The site on this target, a winged helix-turn-helix domain-containing protein from Bacteroidales, posed a problem of mixed chemistry. Its helices and loops set acidic, basic and amide side chains beside exposed backbone and a few hydrophobic groups, so a binder had to cover nonpolar surface while finding partners for the polar atoms it buried.

Target sequence: MDKNRIGQNAGILWHVMDSNRDNRVWNMEDLRQASGLNEPDFYAAIGWLARENKVDFGEDGITHRDTVGLLVEFFH

Starting antibody Fv: VH: QVQLQESGPGLVKPSQTLSLTCSFSGFSLSDSVIQIGWIRQPSGKGLEWLAYIFGNDEKGYNPSLKSRLTISKDTSKNQVSLKITSVTAADTAVYFCARRFQLGYAYWGQGTLVTVSS VL: DIQMTQSTSSLSASVGDRVTITCRASQRISKLVAWYQQKPGKAVKLLIYYADTLQSGVPSRFSGSGSGTDYTLTISSLQQEDFATYFCQQSLRLPFTFGQGTKLEIK

Backbone model:
Amino acid sequence: MDKNRIGQNAGILWHVMDSNRDNRVWNMEDLRQASGLNEPDFYAAIGWLARENKVDFGEDGITHRDTVGLLVEFFH
Amino acid sequence: QVQLQESGPGLVKPSQTLSLTCSFSGFSLSDSVIQIGWIRQPSGKGLEWLAYIFGNDEKGYNPSLKSRLTISKDTSKNQVSLKITSVTAADTAVYFCARRFQLGYAYWGQGTLVTVSS
Amino acid sequence: DIQMTQSTSSLSASVGDRVTITCRASQRISKLVAWYQQKPGKAVKLLIYYADTLQSGVPSRFSGSGSGTDYTLTISSLQQEDFATYFCQQSLRLPFTFGQGTKLEIK
């Protein structure tokens, strides 16, 4: 695990979420499967995006599963 | 340069355990990001995904079969194994192993036929 | 389980034809669709992943499209070597289910 790999994996996650703009909020496990990443690499990449303030986290009110979504800036 | 080949028993009696081996070359499971999956195809039918394993030993199983499936790896031998317990005629199929690349199974073996018969 | 339905099990076409094969998911799958080609005696070949990204080494006459629940594979000008069975697969949730296949035959 190194910084270059984490950054590349964060780019993969960002691309997946940005390419599916009609999905504002993702179940965390669904996003992990969509990324093709193993669990350690996925959460390292999530942490990278969180530190850059590019994602926000939540909980599905029905299933209580963790969720994640892109922070959309209001300046387009 | 990436190659995978399945091997199996050919014929298995009902209630026994089916054991399959995927031998591969051109990559190593010492790389934790590599994923190998197993897929089967009954004669004249569609494909059914069974399981995956990553180089870091992370695993996923088809929930409908999870109680009967065990996937494992031997990194030093470049092998992945799948066991299916308590087999029936419904387990008769061609079994494939495949390496996932990006978001698809990009490299497949040619398959091995397993027949479950008395 | 997410079901993948290929409503057409068999298509007849001629060399040079434009062919479209469809795949419908039982729920939205966020473009997590791959397309595969299967020929007797040959290894299965990945054509398209992420709904519309062409796998390396696959001819440019193959393309994919779709979103939500509806996805398509298109062959813009059919070649002799394209007669095969085609499968879609979703990878949003385990099990990574396949469509039942569409066999493309010579007319």
């Amino acid at each position: 695990m190194d910084k270059n790999r984490i950054g590349q994996n964060a780019g993969i996650l960002w691309h997946v979420m940005d390419s599916n703009r009609d999905n504002r909020v993702w179940n965390m496990e669904d996003l992990r499967q969509a990324s093709g990443l193993n669990e350690p690499d996925f959460y390292a990449a999530i942490g990278w995006l969180a530190r850059e303030n590019k994602v926000d986290f939540g909980e599905d009110g029905i299933t209580h599963r963790d969720t994640v979504g892109l922070l959309v800036e209001f300046f387009h | 340069q990436v190659q995978l080949q399945e091997s199996g028993p050919g014929l298995v009696k009902p209630s026994q355990t089916l054991s399959l081996t995927c031998s591969f070359s051109g990559f190593s499971l010492s790389d934790s990001v590599i994923q190998i999956g197993w897929i089967r195809q009954p004669s004249g039918k569609g494909l059914e995904w069974l399981a995956y394993i990553f180089g870091n030993d992370e695993k996923g199983y088809n929930p409908s079969l999870k109680s009967r499936l065990t996937i494992s790896k031997d990194t030093s031998k470049n092998q992945v194994s799948l066991k299916i317990t308590s087999v029936t005629a419904a387990d008769t199929a061609v079994y494939f192993c495949a390496r996932r690349f990006q978001l698809g199974y990009a490299y497949w073996g040619q398959g091995t036929l397993v027949t479950v018969s008395s | 389980d997410i079901q993948m339905t290929q409503s057409t099990s068999s298509l007849s076409a001629s060399v040079g034809d434009r062919v479209t094969i469809t795949c419908r998911a039982s729920q939205r799958i966020s473009k997590l669709v791959a397309w595969y080609q299967q020929k007797p005696g040959k290894a299965v070949k990945l054509l398209i992943y992420y709904a519309d990204t062409l796998q390396s080494g696959v001819p440019s006459r193959f393309s994919g499209s779709g979103s939500g629940t509806d996805y398509t594979l298109t062959i813009s000008s059919l070649q002799q070597e394209d007669f095969a069975t085609y499968f879609c697969q979703q990878s949003l949730r385990l099990p990574f289910t396949f469509g039942q296949g569409t066999k493309l035959e010579i007319k």

The prefixes H: and L: mark the antibody's heavy and light chains, and unprefixed residues belong to the target. Numbering is sequential along each chain. All structures and outcomes came from computational prediction, and none was measured in an experiment.

In the starting model, CDR-H2 faced the target stretch from Arg32 to Glu39, CDR-H3 lay against Ser35, and the light chain contacted residues from Val16 to Ala34. Each mutant was built from, and compared with, the best design so far, called the parent.

## Mutant 1: H:Val33

Serine in place of H:Val33 was predicted to be beneficial. Both residues at this CDR-H1 position only grazed Arg5, Asn38 and Asp41, although elsewhere L:Leu32 gained packing against Trp26. A small hydroxyl group may suit these polar neighbours better than a branched hydrocarbon, but the local contacts did not explain the gain. This mutant became the parent.

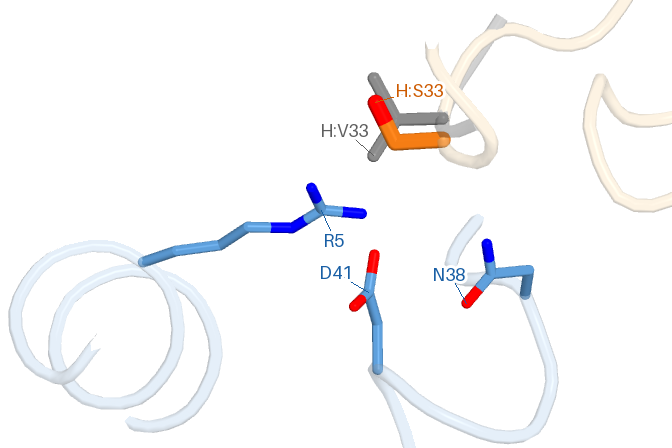
Serine (orange) in place of H:Val33 (gray), with target residues Arg5, Asn38 and Asp41 in blue. Here and below, any dashes link polar atoms that lie close in one sampled model; the text follows the consensus of the predictions, so the two can differ.

## Mutant 2: H:Asn56

With leucine in place of H:Asn56, the modelled interface deteriorated sharply. The CDR-H2 asparagine had rested against Asn38, whereas the mutant could not be placed reliably on the target. Leucine is similar in size but lacks the amide, which suggested that polarity or exact shape mattered here.

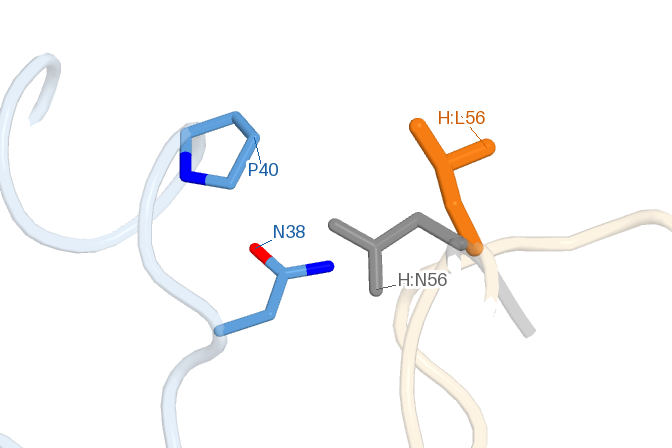
Leucine in place of H:Asn56, shown with target Asn38 and Pro40.

## Mutant 3: H:Asp31 and H:Phe54

Threonine in place of H:Asp31, together with isoleucine in place of H:Phe54, made predicted binding much weaker. In the parent, the CDR-H1 aspartate only brushed Arg5, while the CDR-H2 phenyl ring covered the loop of Gly36, Leu37 and Asn38. No dependable complex emerged for the mutant. Loss of the flat ring was a plausible cause, but the swaps were not tested separately.

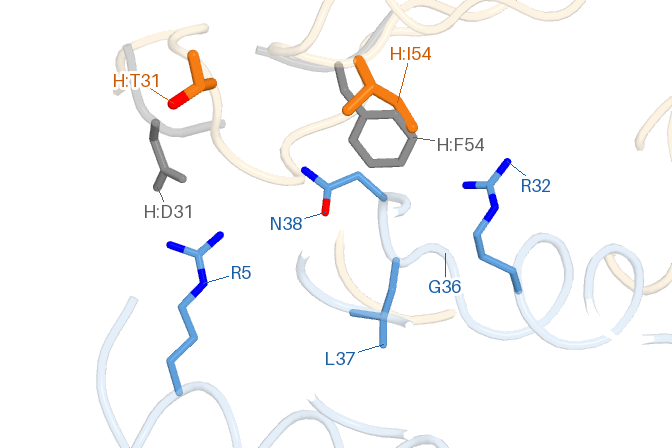
Threonine in place of H:Asp31 and isoleucine in place of H:Phe54, with target Arg5, Arg32, Gly36, Leu37 and Asn38.

## Mutant 4: L:Lys31

Serine in place of L:Lys31 was predicted to be neutral. The CDR-L1 lysine had made marginal contact with Ser19 and Asn20, and serine made no persistent contact. The long, charged side chain apparently contributed little, and the parent was retained.

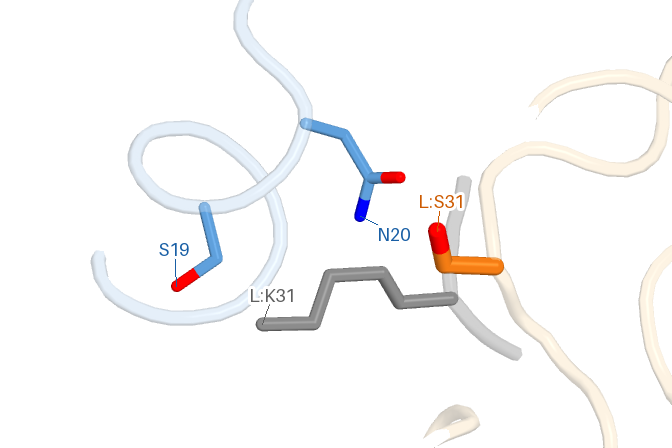
Serine in place of L:Lys31, shown with target Ser19 and Asn20.

## Mutant 5: H:Phe54

Tyrosine in place of H:Phe54 was predicted to be deleterious. The ring still lay against Leu37 and Asn38, but packing on Gly36 gave way to a hydrogen bond with its backbone. A hydroxyl must shed water to enter an interface, and the new bond may not have repaid that cost and the lost packing.

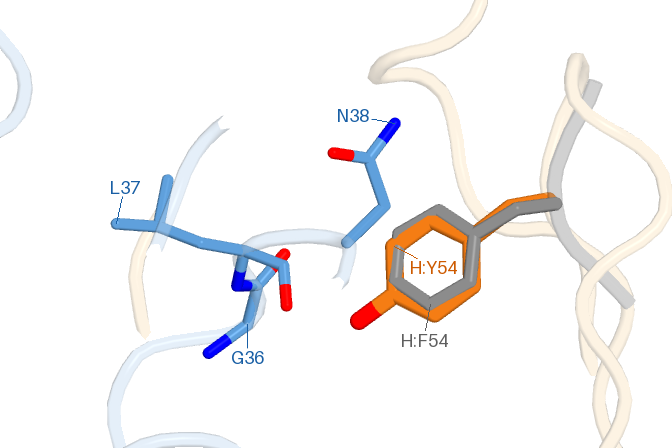
Tyrosine in place of H:Phe54, with target Gly36, Leu37 and Asn38.

## Mutant 6: H:Glu58

Predicted binding was far weaker with tyrosine in place of H:Glu58. This CDR-H2 glutamate had formed a salt bridge with Arg32, packed against Asn38 and Glu39, and hydrogen-bonded to the Glu39 backbone. The mutant's position on the target was uncertain. The carboxylate's interactions probably outweighed any repulsion from nearby Glu39, and a bulky neutral ring could not replace the salt bridge.

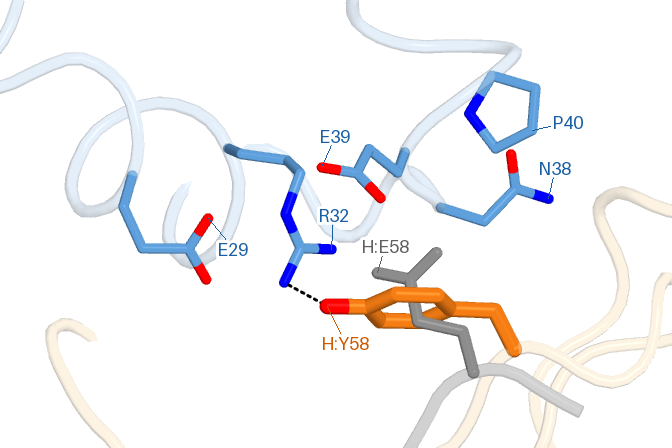
Tyrosine in place of H:Glu58, with target Glu29, Arg32, Asn38, Glu39 and Pro40.

## Mutant 7: H:Tyr52

Asparagine in place of H:Tyr52 left predicted binding about the same. The shorter CDR-H2 side chain lost the hydrogen bond to Gln33, while H:Arg100 gained one to the Ala34 backbone. Either the tyrosine's bond was worth little or the new one compensated. The swap was not carried forward.

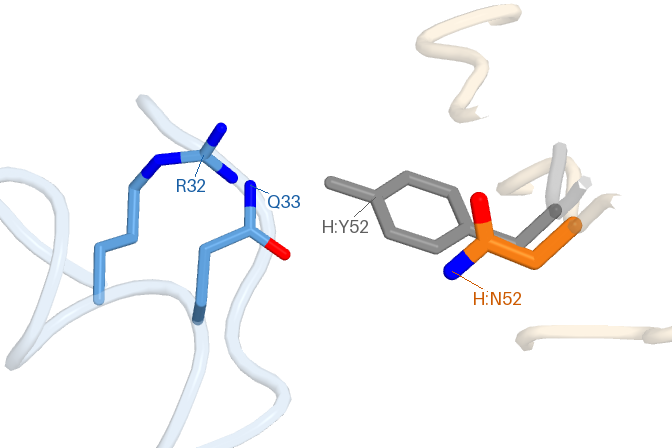
Asparagine in place of H:Tyr52, shown with target Arg32 and Gln33.

## Mutant 8: H:Gln102 and L:Ser30

Glutamate in place of H:Gln102 and histidine in place of L:Ser30 were jointly predicted to be neutral. In CDR-H3, glutamate gave up the glutamine's faint contact with Ser35 and Gly36. In CDR-L1, histidine kept the hydrogen bonds to Asn20 and Asn23 and the contact with Trp26, and added packing against both asparagines. The effects may have been small or may have cancelled, and neither swap was kept.

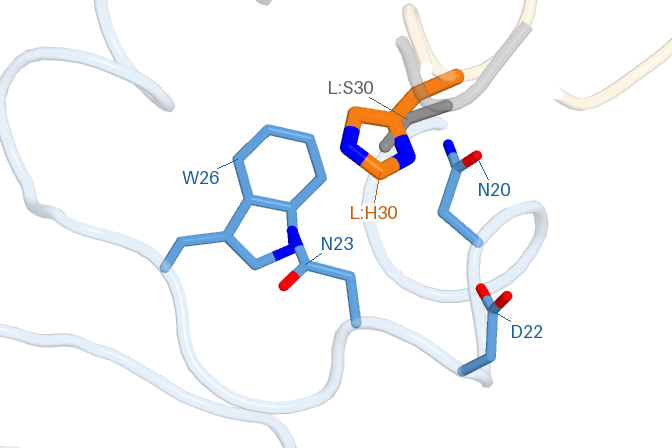
Histidine in place of L:Ser30, with target Asn20, Asp22, Asn23 and Trp26.

## Mutant 9: H:Phe54 and H:Leu103

With leucine in place of H:Phe54 and phenylalanine in place of H:Leu103, the modelled interface deteriorated. H:Leu54 retained packing on Asn38 but not on Gly36 or Leu37. In CDR-H3, H:Phe103 met Ile12 and Val16, where leucine had met Ser35. H:Arg100 also gained a hydrogen bond to the Ala34 backbone, and L:Leu32 lost its packing against Ala34. Poorer coverage of the loop may have outweighed the new hydrophobic contacts, though neither swap could be blamed alone.

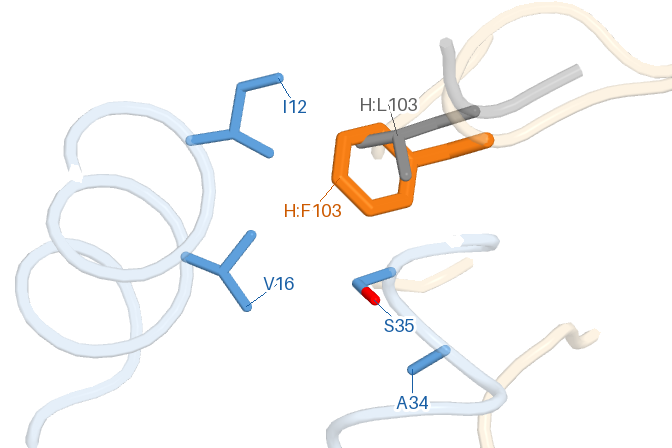
Phenylalanine in place of H:Leu103, with target Ile12, Val16, Ala34 and Ser35.

## Mutant 10: H:Phe54

Aspartate in place of H:Phe54 was predicted to be strongly deleterious, and no trustworthy bound arrangement was obtained. The swap exchanged the ring that had covered Gly36, Leu37 and Asn38 for a short carboxylate. Such a group offers little packing surface and is costly to remove from water, and both drawbacks probably applied.

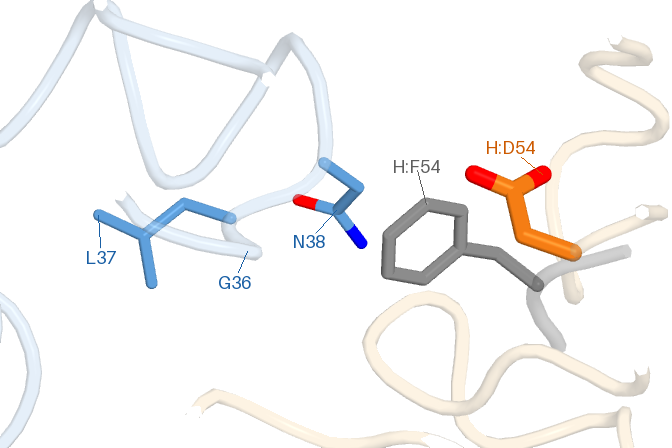
Aspartate in place of H:Phe54, shown with target Gly36, Leu37 and Asn38.

## Mutant 11: H:Ala106

Glycine in place of H:Ala106 made no appreciable difference to predicted binding. Neither residue at this CDR-H3 position engaged the target consistently, so removing the methyl group cost no steady contact. The parent kept its alanine.

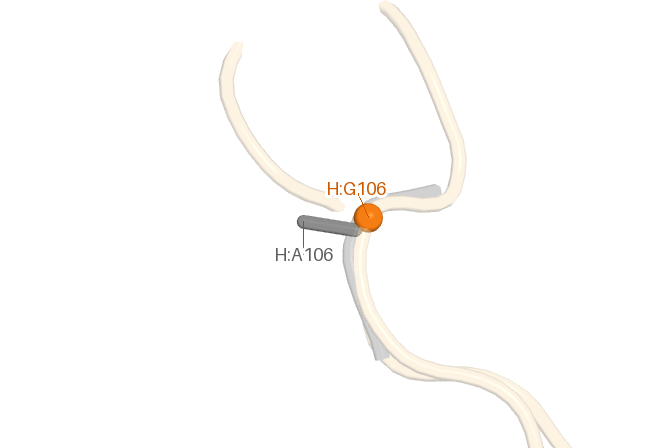
Glycine in place of H:Ala106, with no target residue near enough to be drawn.

## Mutant 12: H:Phe54 and L:Arg93

Tyrosine in place of H:Phe54, combined with glycine in place of L:Arg93, made predicted binding much weaker. The parent's ring had covered Gly36 to Asn38, and its CDR-L3 arginine had formed a salt bridge with Asp30. The mutant could not be positioned with confidence. Tyrosine alone had done less harm in mutant 5, which implicated the glycine, perhaps through loss of the salt bridge or a more flexible loop.

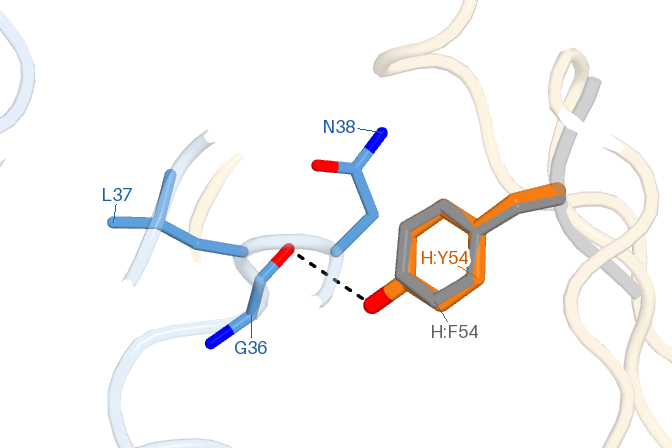
Tyrosine in place of H:Phe54, drawn with target Gly36, Leu37 and Asn38.

## Mutant 13: H:Phe54

Tryptophan in place of H:Phe54 was predicted to be neutral. The indole covered Gly36, Leu37 and Asn38 as the phenyl ring had, but H:Asn56 and H:Glu58 lost packing against Asn38, and H:Leu103 against Ser35. A larger aromatic face seemed to be tolerated at some expense to other contacts, and the parent stayed unchanged.

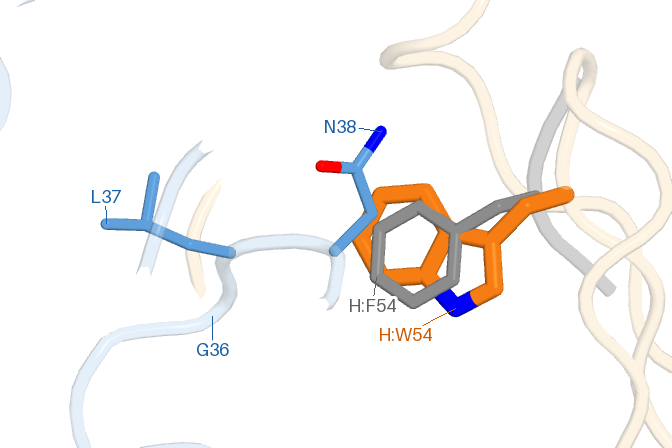
Tryptophan in place of H:Phe54, with target Gly36, Leu37 and Asn38.

## Mutant 14: H:Gln102 and L:Arg28

With leucine in place of both H:Gln102 and L:Arg28, the modelled interface improved. H:Leu102 skimmed Ser35 and Gly36, as glutamine had, and just reached Ile12. In CDR-L1, L:Leu28 gave up a salt bridge with Asp22 and made no lasting contact. H:Arg100 gained a hydrogen bond to the Ala34 backbone, although that bond had appeared without overall benefit in mutants 7 and 9. A nonpolar side chain near Ile12 may have helped, but the credit could not be divided. Both swaps entered the new parent.

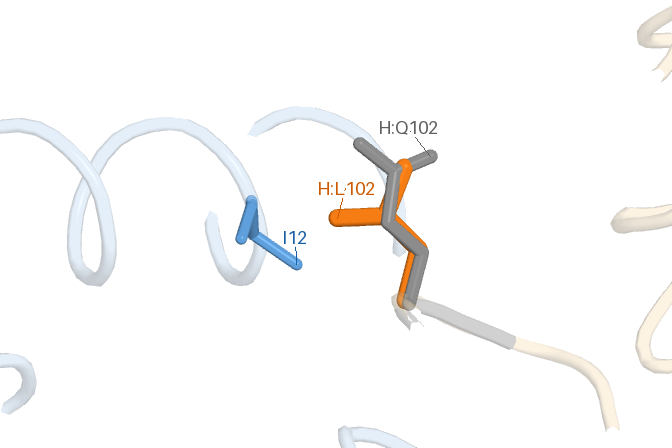
Leucine in place of H:Gln102, shown with target Ile12.

## Mutant 15: H:Arg100

Methionine in place of H:Arg100 was predicted to be severely deleterious. In the parent, this CDR-H3 arginine hydrogen-bonded to the backbone of Gln33 and Ala34 and lay against Gly36, whereas methionine held no stable contact. Backbone carbonyls near the end of a helix are good partners for a positively charged donor. Methionine's side chain cannot donate hydrogen bonds, which probably explained the loss.

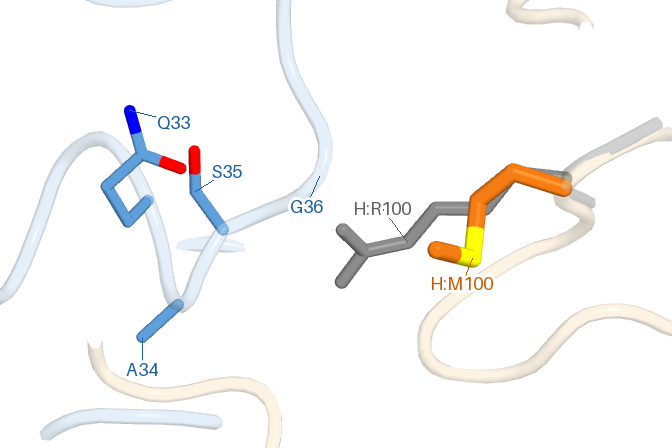
Methionine in place of H:Arg100, with target Gln33, Ala34, Ser35 and Gly36.

## Mutant 16: L:Leu32

Predicted binding was stronger with isoleucine in place of L:Leu32. Both isomers packed against Trp26 and Ala34 from CDR-L1. Elsewhere, H:Leu102 now packed against Ile12, and H:Leu103 lost its packing against Ser35. Moving the side-chain branch may have adjusted how the antibody sat on the target's hydrophobic groups, though its own partners were unchanged. The swap was carried into the parent.

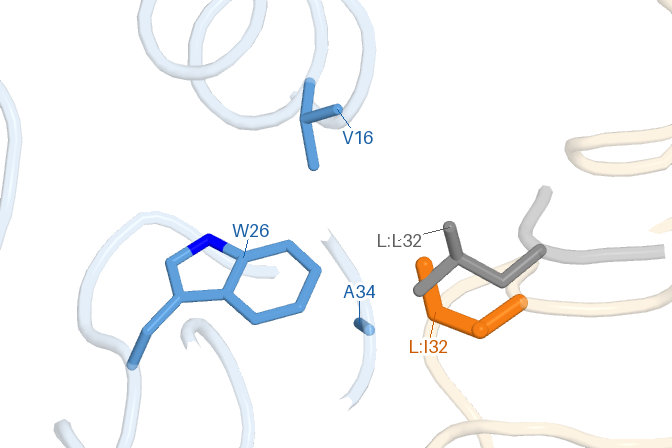
Isoleucine in place of L:Leu32, with target Val16, Trp26 and Ala34.

## Mutant 17: H:Asn56

Histidine in place of H:Asn56 caused the modelled interface to deteriorate greatly. Histidine kept the contact with Asn38 and added Pro40, and H:Leu103 regained Ser35. However, H:Glu58 lost packing against Asn38 and Glu39, as did L:Leu94 against Gln33. The larger ring may have disturbed the surrounding fit. Together with mutant 2, this suggested a need for both compactness and polarity, and the swap was rejected.

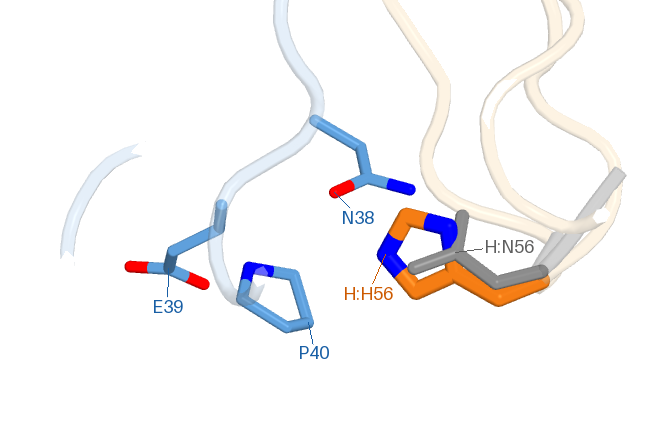
Histidine in place of H:Asn56, with target Asn38, Glu39 and Pro40.

## The final design and the target's preferences

Mutant 16 was the best design overall, with a confidently modelled interface and much stronger predicted binding than the start. It carried serine in place of H:Val33, leucine in place of both H:Gln102 and L:Arg28, and isoleucine in place of L:Leu32.

Final antibody Fv: VH: QVQLQESGPGLVKPSQTLSLTCSFSGFSLSDSSIQIGWIRQPSGKGLEWLAYIFGNDEKGYNPSLKSRLTISKDTSKNQVSLKITSVTAADTAVYFCARRFLLGYAYWGQGTLVTVSS VL: DIQMTQSTSSLSASVGDRVTITCRASQLISKIVAWYQQKPGKAVKLLIYYADTLQSGVPSRFSGSGSGTDYTLTISSLQQEDFATYFCQQSLRLPFTFGQGTKLEIK

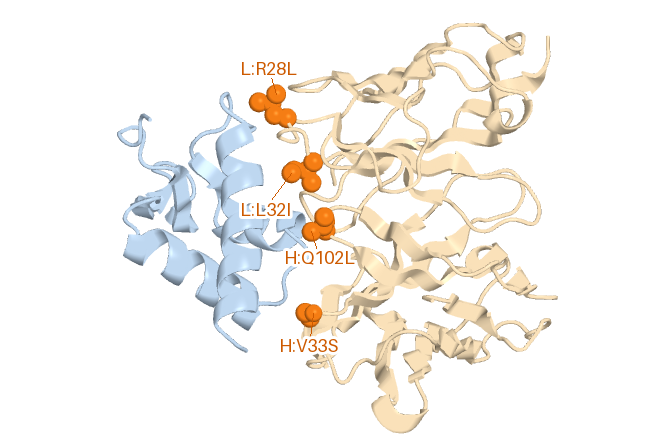
The whole final complex, with the target in pale blue, the binder in pale orange and the side chains that differ from the start as orange spheres.

The predictions favored a binder anchored on the stretch from Asp30 to Glu39. This called for phenylalanine or tryptophan at H:54 to cover Gly36 to Asn38, and a compact amide at H:56 beside Asn38. It also called for a carboxylate at H:58 facing Arg32, arginine at H:100 to bond with the backbone of Gln33 and Ala34, and probably arginine at L:93 facing Asp30. Around this core, the models preferred a small polar residue at H:33 and isoleucine at L:32 against Trp26 and Ala34. The leucines at H:102 and L:28 were supported only as a pair, while L:31, H:52 and H:106 tolerated the single swaps tried.

The predictions argued against aspartate or tyrosine at H:54, and less certainly against aliphatic residues there, which were tried only alongside other swaps. They also disfavored a hydrophobic or larger side chain at H:56, and removal of the charged groups at H:58, H:100 and L:93.